Mutational analysis of a minibinder against a TetR family transcriptional regulator

The starting design was a helical minibinder of 64 residues that had no reliably predicted position on its target, a TetR family transcriptional regulator from Bacillales. All structures were computed, and each effect came from comparing predicted interfaces rather than from measurement.

Target sequence: MAKRKIDFQDLMAETERLLLEKGYDGFHFKLLANRLNVARSTIYEYYASKEELVTAYMINIMNRLTAESEALKPLASPLMHLKELMQIFIKYSQIHQITQMIPLINRDSSPAVKSSIDRLSEEHTRLYQTITDLIEKAKQTDEIRSDIPSSVLARVYFTAIEIPNDDAMNHRDWSELIFQVLYEGMSGTKRS

Starting binder sequence: MKIDFLTPSERESAREAVRILKERGLSPKQAEALAKIRAIASSGRILTEEQEQEIRELVEEVQK

Predicted starting complex, target first:
């Protein structure tokens, strides 16, 4: 008999849904177990605490975002690379809402939780540096104006990704609109 | 002396951006956020509270 108490993807999907619906403080294993139609003890077989489950979920999403970002083929244009990365970041926009919950998590609840939170912070720093490096390359090709500091443009790029879509359009169209608005402000064709 | 307000060119660019964003069906809050980002990307300057208020007023003006 194949033994499967909870499907991992079902657990991650329902964890995400419940976090987005109830917030961190409204999330607890009793409610999660009811939605998955399992006993609460079944969830505890996989995760000792809500802190461990929630940080494991955050790592899972970050890993998928990173894998897609790293799978991008080398692009001839740094600007096109920035555009493709924005599509991926918008696809994973729930990361923005959920990472805002990190200050509510007791990072000292276990070494695993603390390690996961530290890793999430380091990955965010790496993404910021990747965007900054692409902006520098785009300046070298005159696709982006060189009179504005790259750190400012990278901050703007990440801030733009965090603007809620509110389901106004699909994520691809939303990404195209945001990138268009941002690029028109950064274009190397403007001289003043 | 600080620059407390958008330049005339920055204001016109922000107004045009807000108009286009509203034609795409964005909420006033979304339009305001995007207009602020475009203003920073166009100017290279972090906006002052006065400049942010000016953008909010442009969003309200375009809604008429």
């Amino acid at each position: 008999m194949a033994k499967r108490k909870i499907d991992f993807q079902d657990l991650m999907a329902e964890t995400e849904r419940l976090l987005l619906e109830k917030g961190y403080d409204g999330f607890h294993f009793k409610l999660l177990a009811n939605r998955l139609n399992v006993a609460r003890s079944t969830i505890y077989e996989y995760y000792a605490s809500k802190e461990e489950l929630v940080t494991a979920y955050m790592i899972n999403i970050m890993n998928r975002l990173t894998a897609e970002s790293e799978a991008l083929k080398p692009l001839a244009s740094p600007l096109m690379h920035l555009k493709e990365l924005m599509q991926i970041f918008i696809k994973y926009s729930q990361i923005h809402q959920i990472t805002q919950m990190i200050p509510l998590i007791n990072r000292d609840s276990s070494p695993a939780v603390k390690s996961s939170i530290d890793r999430l912070s380091e990955e965010h720093t790496r993404l910021y540096q990747t965007i900054t490096d692409l902006i520098e390359k785009a300046k070298q090709t005159d696709e982006i104006r060189s009179d504005i500091p790259s750190s400012v443009l990278a901050r703007v790029y990440f801030t733009a990704i965090e603007i809620p879509n509110d389901d106004a359009m699909n994520h691809r169209d939303w990404s195209e609109l945001i990138f268009q608005v941002l690029y028109e402000g950064m274009s190397g064709t403007k001289r003043s | 002396m600080k620059i407390d307000f958008l330049t005339p060119s920055e204001r016109e660019s922000a107004r045009e951006a807000v108009r286009i964003l509203k034609e795409r069906g964005l909420s006033p809050k979304q339009a305001e956020a995007l207009a602020k980002i475009r203003a920073i990307a166009s100017s290279g300057r972090i906006l002052t509270e006065e400049q942010e208020q000016e953008i909010r007023e442009l969003v309200e003006e375009v809604q008429k």

Each variant was made from the incumbent, the best design up to that point, and compared with it. All mutations were in the binder.

Ala41Asn, in the second helix, was predicted to be unfavorable to binding. Neither the small methyl group nor the larger, polar amide gave a settled pose, so no contact could explain the difference.

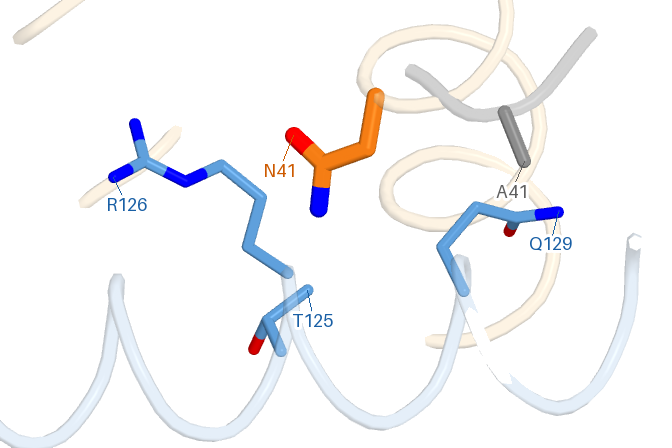
Ala41Asn near target Thr125, Arg126 and Gln129, with the earlier binder laid onto the new pose; in close-ups the old side chain is gray, the new one orange and target residues blue. Only one of the repeated predictions is pictured each time, with dashes for its possible hydrogen bonds; the text goes by what most predictions agree on, which may be fewer bonds.

After Ala41Arg, the binder showed a loss in predicted affinity relative to the incumbent. The long, positively charged side chain also left its placement unresolved, and alanine was retained.

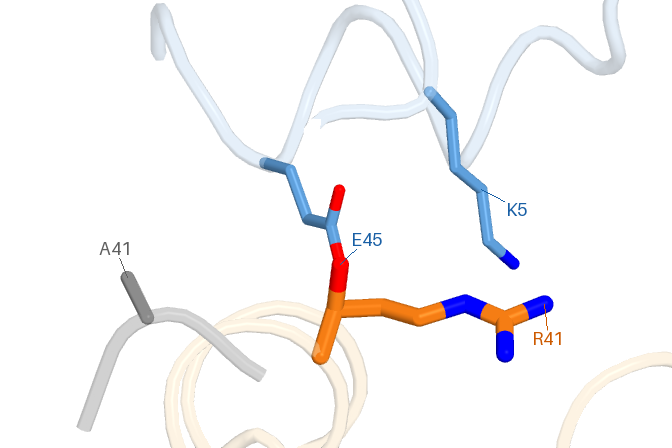
Ala41Arg near target Lys5 and Glu45, with the earlier binder laid onto the new pose.

Gly44Phe, in the loop following the second helix, underperformed the incumbent in the predictions. Replacing glycine with a bulky ring can restrict a turn, but both poses were too uncertain to test that explanation.

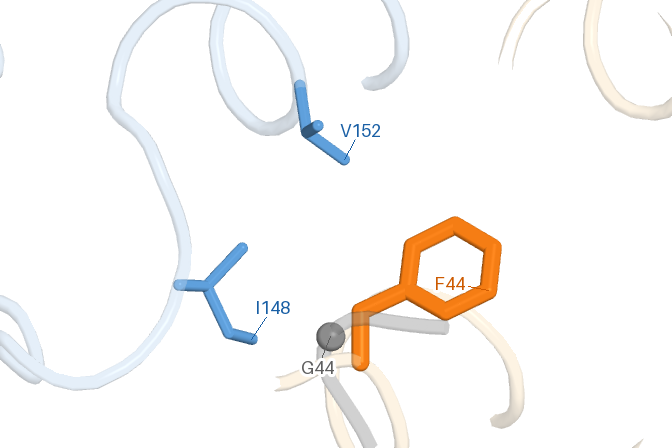
Gly44Phe with target Ile148 and Val152.

Leu26Met and Ile40Leu together appeared to weaken modelled binding. These conservative hydrophobic exchanges, in the loop before the second helix and in the helix itself, yielded no dependable contacts, and their effects could not be separated.

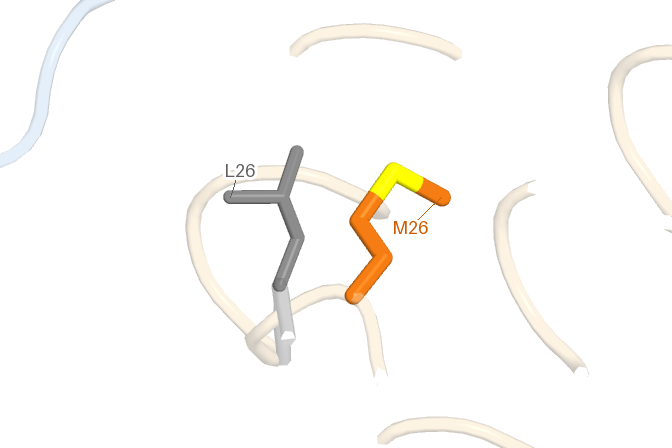
Leu26Met, with the earlier binder laid onto the new pose and no target residue close enough to draw.

With Arg38Tyr, in the second helix, the binder gained predicted affinity over the incumbent. A defined pose emerged, with the tyrosine lying against target Glu184 and Gly185. Glycine leaves a helix surface exposed, and a flat ring may have covered that area better than the flexible arginine. This variant became the incumbent.

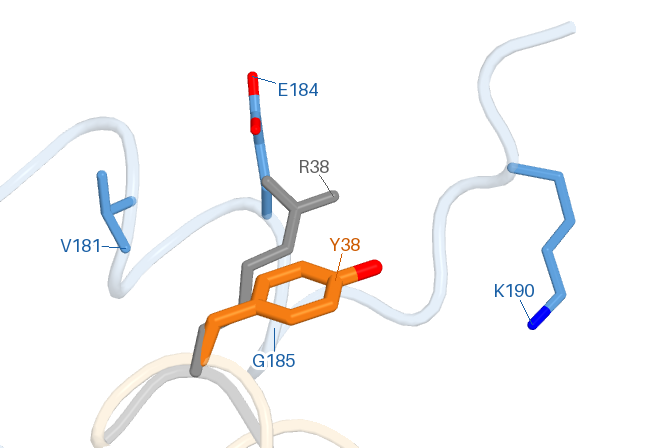
Arg38Tyr with target Val181, Glu184, Gly185 and Lys190.

Ala41Thr fell far below the new incumbent in the predictions. The alanine had rested against target Gly185, whereas the threonine variant could not be placed with confidence. Such a close approach probably left little room for a branched, polar side chain. Alanine had now been preferred to three larger residues.

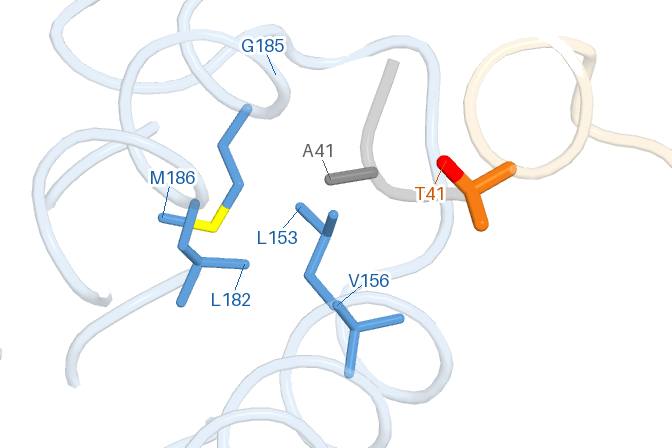
Ala41Thr laid onto the earlier pose, with target Leu153, Val156, Leu182, Gly185 and Met186.

Ile37Leu, also in the second helix, was predicted to be unfavorable to binding. The isoleucine had covered target Val156, Thr159 and Ala160, a largely nonpolar patch, and with leucine the pose became uncertain. The two residues share size and chemistry, so the contacts offered no clear cause.

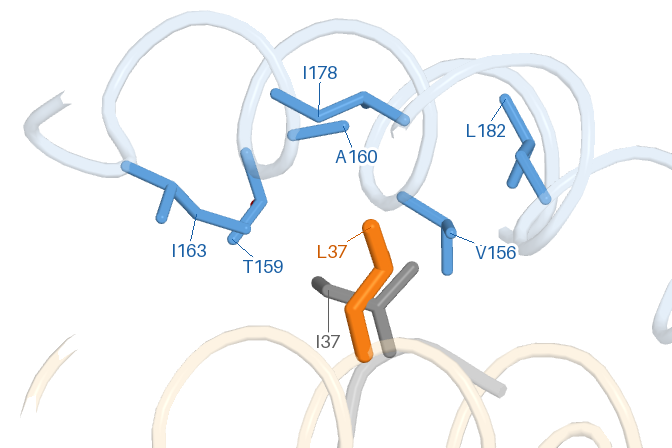
Ile37Leu with target Val156, Thr159, Ala160 and Ile163.

After Ile37Leu and Glu52Trp together, the binder showed a large gain in predicted affinity. Leucine occupied the same patch as isoleucine. In the third helix, the glutamate had made no consistent contact, whereas tryptophan lay against target Arg155 and Val156; its broad ring is suited to both an arginine side chain and a nonpolar neighbor. Binder Leu34 and Tyr38 also reached target Val181, and binder Ile46 met target Pro149. Binder Leu21 and Ser42 gave up their packing against target Leu177 and Gly185, respectively.

Since Ile37Leu alone had fared worse, the comparison pointed to tryptophan as the source of the gain, although it was never tested alongside isoleucine. Both mutations were carried forward.

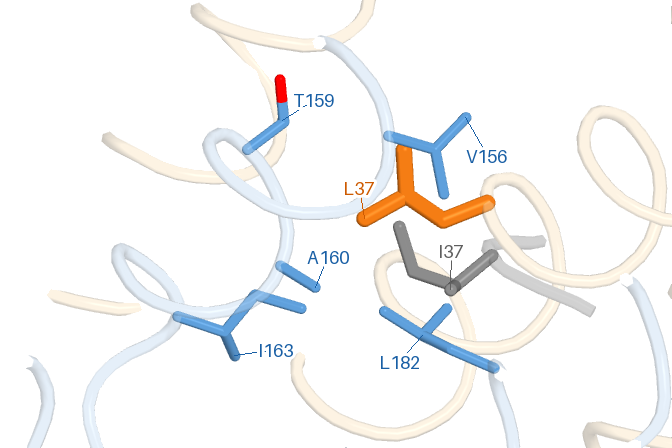
Ile37Leu, in the variant also carrying Glu52Trp, with target Val156, Thr159, Ala160 and Ile163.

The set Ala33Glu, Ser42Gln and Ile46Tyr ranked far below the incumbent in the predictions. Binder Ala33, in the second helix, had touched target Ile163; the backbone of binder Ser42, further along, had hydrogen-bonded to target Arg145; and binder Ile46, in the following loop, had met target Pro149. The variant had no reliable pose. A charge beside Ile163 or a bulkier ring beside Pro149 might have been responsible, but no mutation was isolated.

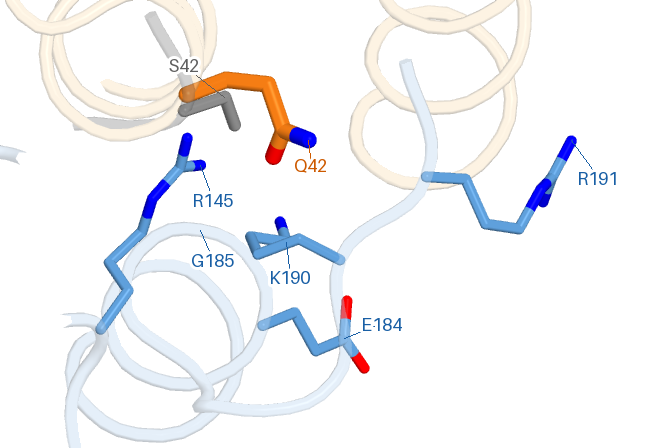
Ser42Gln with target Arg145, Glu184 and Gly185.

Leu37Glu, Glu60Arg and Gln63Glu together seemed strongly unfavorable to modelled binding. Near the binder's C terminus, Glu60 had only grazed target Gln100, and Gln63 had lain against target Gln97 and Pro164. The pose became uncertain. Burying a carboxylate against target Val156, Thr159 and Ala160 was the likeliest cost, though the other mutations may have contributed.

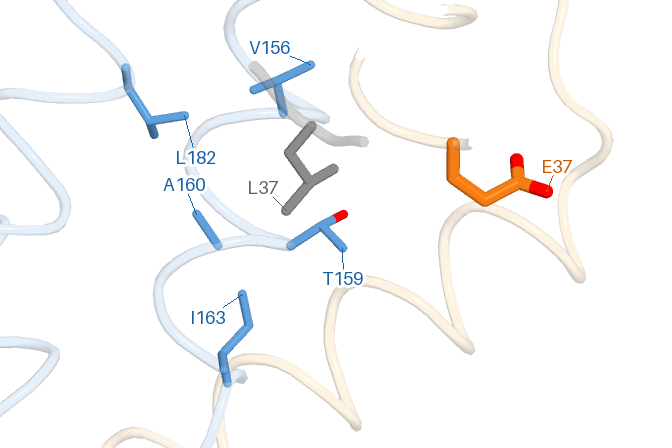
Leu37Glu laid onto the earlier pose, with target Val156, Thr159, Ala160 and Ile163.

After Leu21Arg and Gln30Phe, predicted affinity dropped sharply. Binder Leu21, in the first helix, had only brushed target Leu177 and Val181. Binder Gln30, early in the second helix, had packed against target Ile163 and Trp174 while hydrogen-bonding to the backbone of target Pro164 and Asn165. Phenylalanine cannot supply those bonds, and arginine brought charge toward a nonpolar surface. Either could have explained the absence of a settled pose.

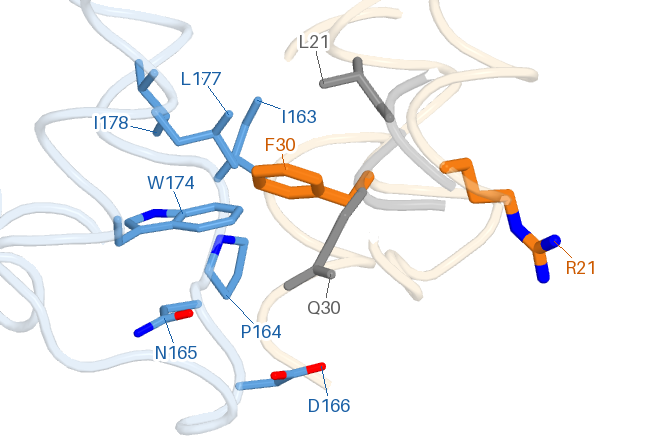
Gln30Phe and Leu21Arg laid onto the earlier pose, with target Ile163, Pro164, Asn165, Trp174 and Leu177.

The pair Trp52Leu and Glu60Ser underperformed the incumbent by a wide predicted margin. The binder stayed in a defined pose, but leucine touched only target Arg155, giving up Val156, and serine lost the marginal contact with target Gln100. Although the mutations were not separated, the result suggested that position 52 needed the reach of a large ring as well as hydrophobicity.

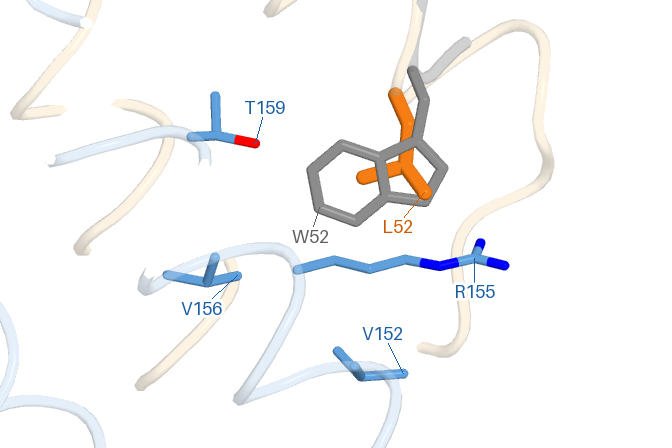
Trp52Leu with target Val152, Arg155, Val156 and Thr159.

Gln30Met alone was predicted to be highly unfavorable to binding, and it left the binder without a dependable placement. Methionine is similar to glutamine in length but has no amide. The hydrogen bonds to the backbone of target Pro164 and Asn165 therefore seemed to matter more than packing alone.

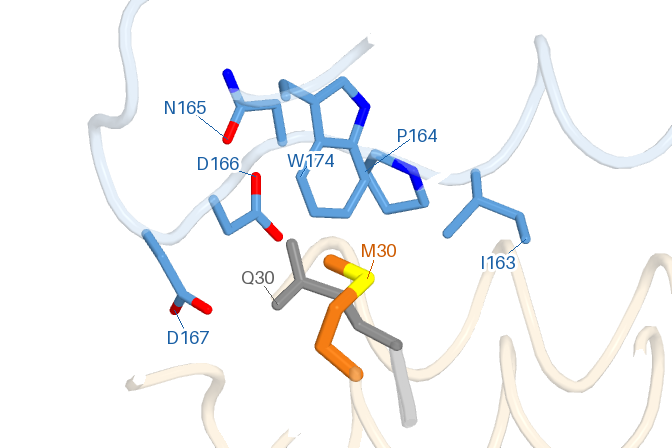
Gln30Met with target Ile163, Pro164, Asn165 and Trp174.

With Leu26Lys, Gln30Lys and Ser42Asp, the binder suffered a large loss in predicted affinity. Binder Leu26 had covered target Trp174 and Leu177, Gln30 had held the target loop, and the Ser42 backbone had bonded to target Arg145. Charges at all three sites left the pose unresolved. Lysine was plausibly a poor substitute for both the nonpolar leucine and the neutral amide, but the loss could not be apportioned.

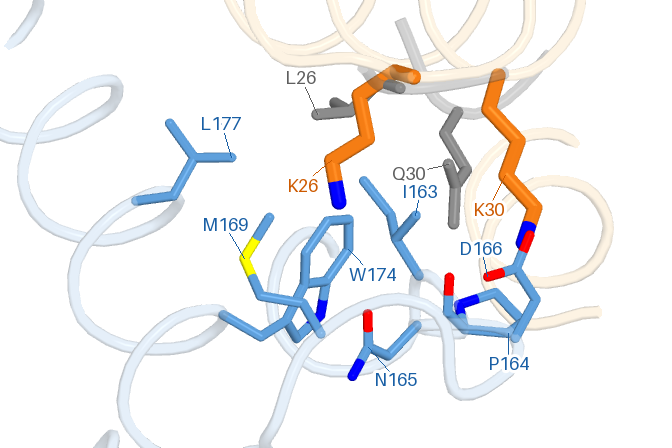
Gln30Lys and Leu26Lys laid onto the earlier pose, with target Pro164, Asn165, Trp174 and Leu177.

Leu37Gln ranked far below the incumbent in the predictions. The leucine's packing on target Val156, Thr159 and Ala160 gave way to an uncertain pose. Together with the earlier glutamate variant, this suggested that the patch disfavored polar groups even when they carried no charge.

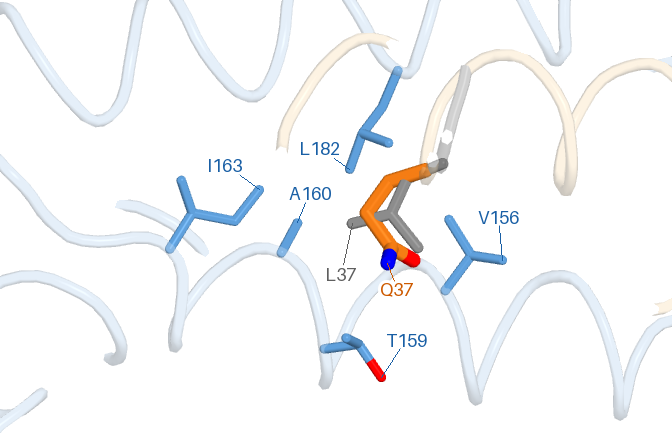
Leu37Gln with target Val156, Thr159, Ala160 and Ile163.

Ala35Gly, Tyr38Lys and Ser42Gln, all in the second helix, were together predicted to favor binding. Position 35 made no consistent contact before or after. Lysine kept the tyrosine's packing against target Val181 and Glu184 and added a salt bridge to Glu184, but no longer covered Gly185. Glutamine took up that contact while preserving the backbone hydrogen bond to target Arg145. Binder Arg24 also came to lie against target Leu177.

Lysine and glutamine may thus have complemented each other, though no mutation could be credited alone. Charge by itself seemed insufficient at position 38, since the original arginine had given no settled pose in the starting background. Ser42Gln had also been part of an unfavorable set, which showed how accompanying mutations can mask a tolerated change. All three were kept.

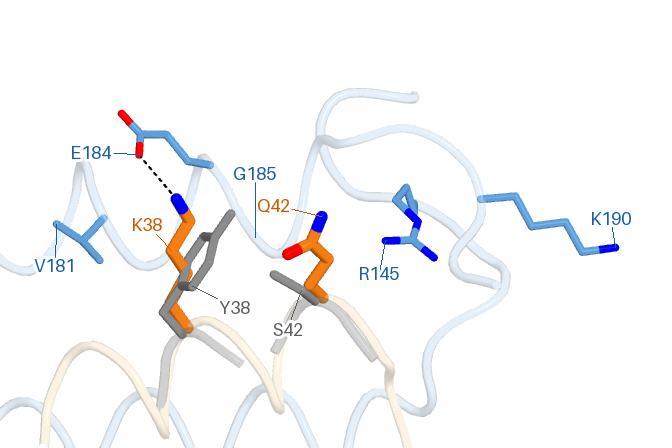
Tyr38Lys and Ser42Gln with target Arg145, Val181, Glu184 and Gly185.

This variant was the best overall, with a confidently modelled interface and far better predicted binding than the start. It carried Ala35Gly, Ile37Leu, Arg38Lys, Ser42Gln and Glu52Trp.

Final binder sequence: MKIDFLTPSERESAREAVRILKERGLSPKQAEALGKLKAIAQSGRILTEEQWQEIRELVEEVQK

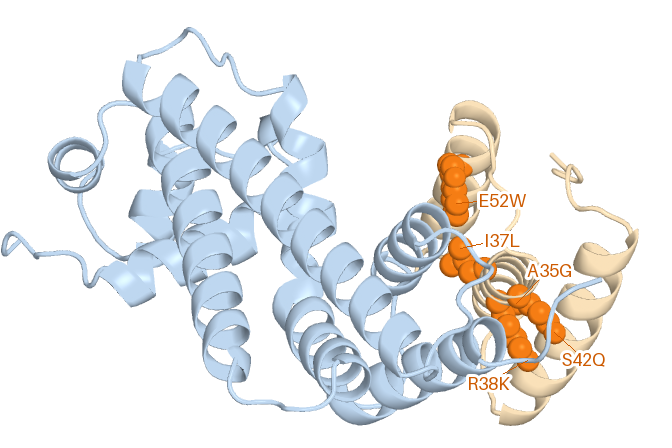
The final complex, with the target pale blue, the binder pale orange and side chains that differ from the start as orange spheres.

The predictions favored a binder whose second helix presented a nonpolar face to the target: leucine at 37 on target Val156, Thr159 and Ala160, and a small alanine at 41 against target Gly185. Binder Leu26, Ala33, Leu34, Ile40 and Ile46 extended this packing, although their individual contributions were not established. On either side, the models favored a large aromatic residue at 52 over target Arg155 and Val156, and a glutamine at 30 bonding to the backbone of target Pro164.

Charged partners suited the margins. Binder Lys38, with Gln42 nearby, paired with target Glu184, while binder Glu49, Arg56 and Lys64, which were never varied, formed salt bridges with target Arg155, Glu162 and Asp166, respectively. The predictions argued against polar or charged side chains at 37, enlarging 41, removing the amide at 30 and shrinking the ring at 52.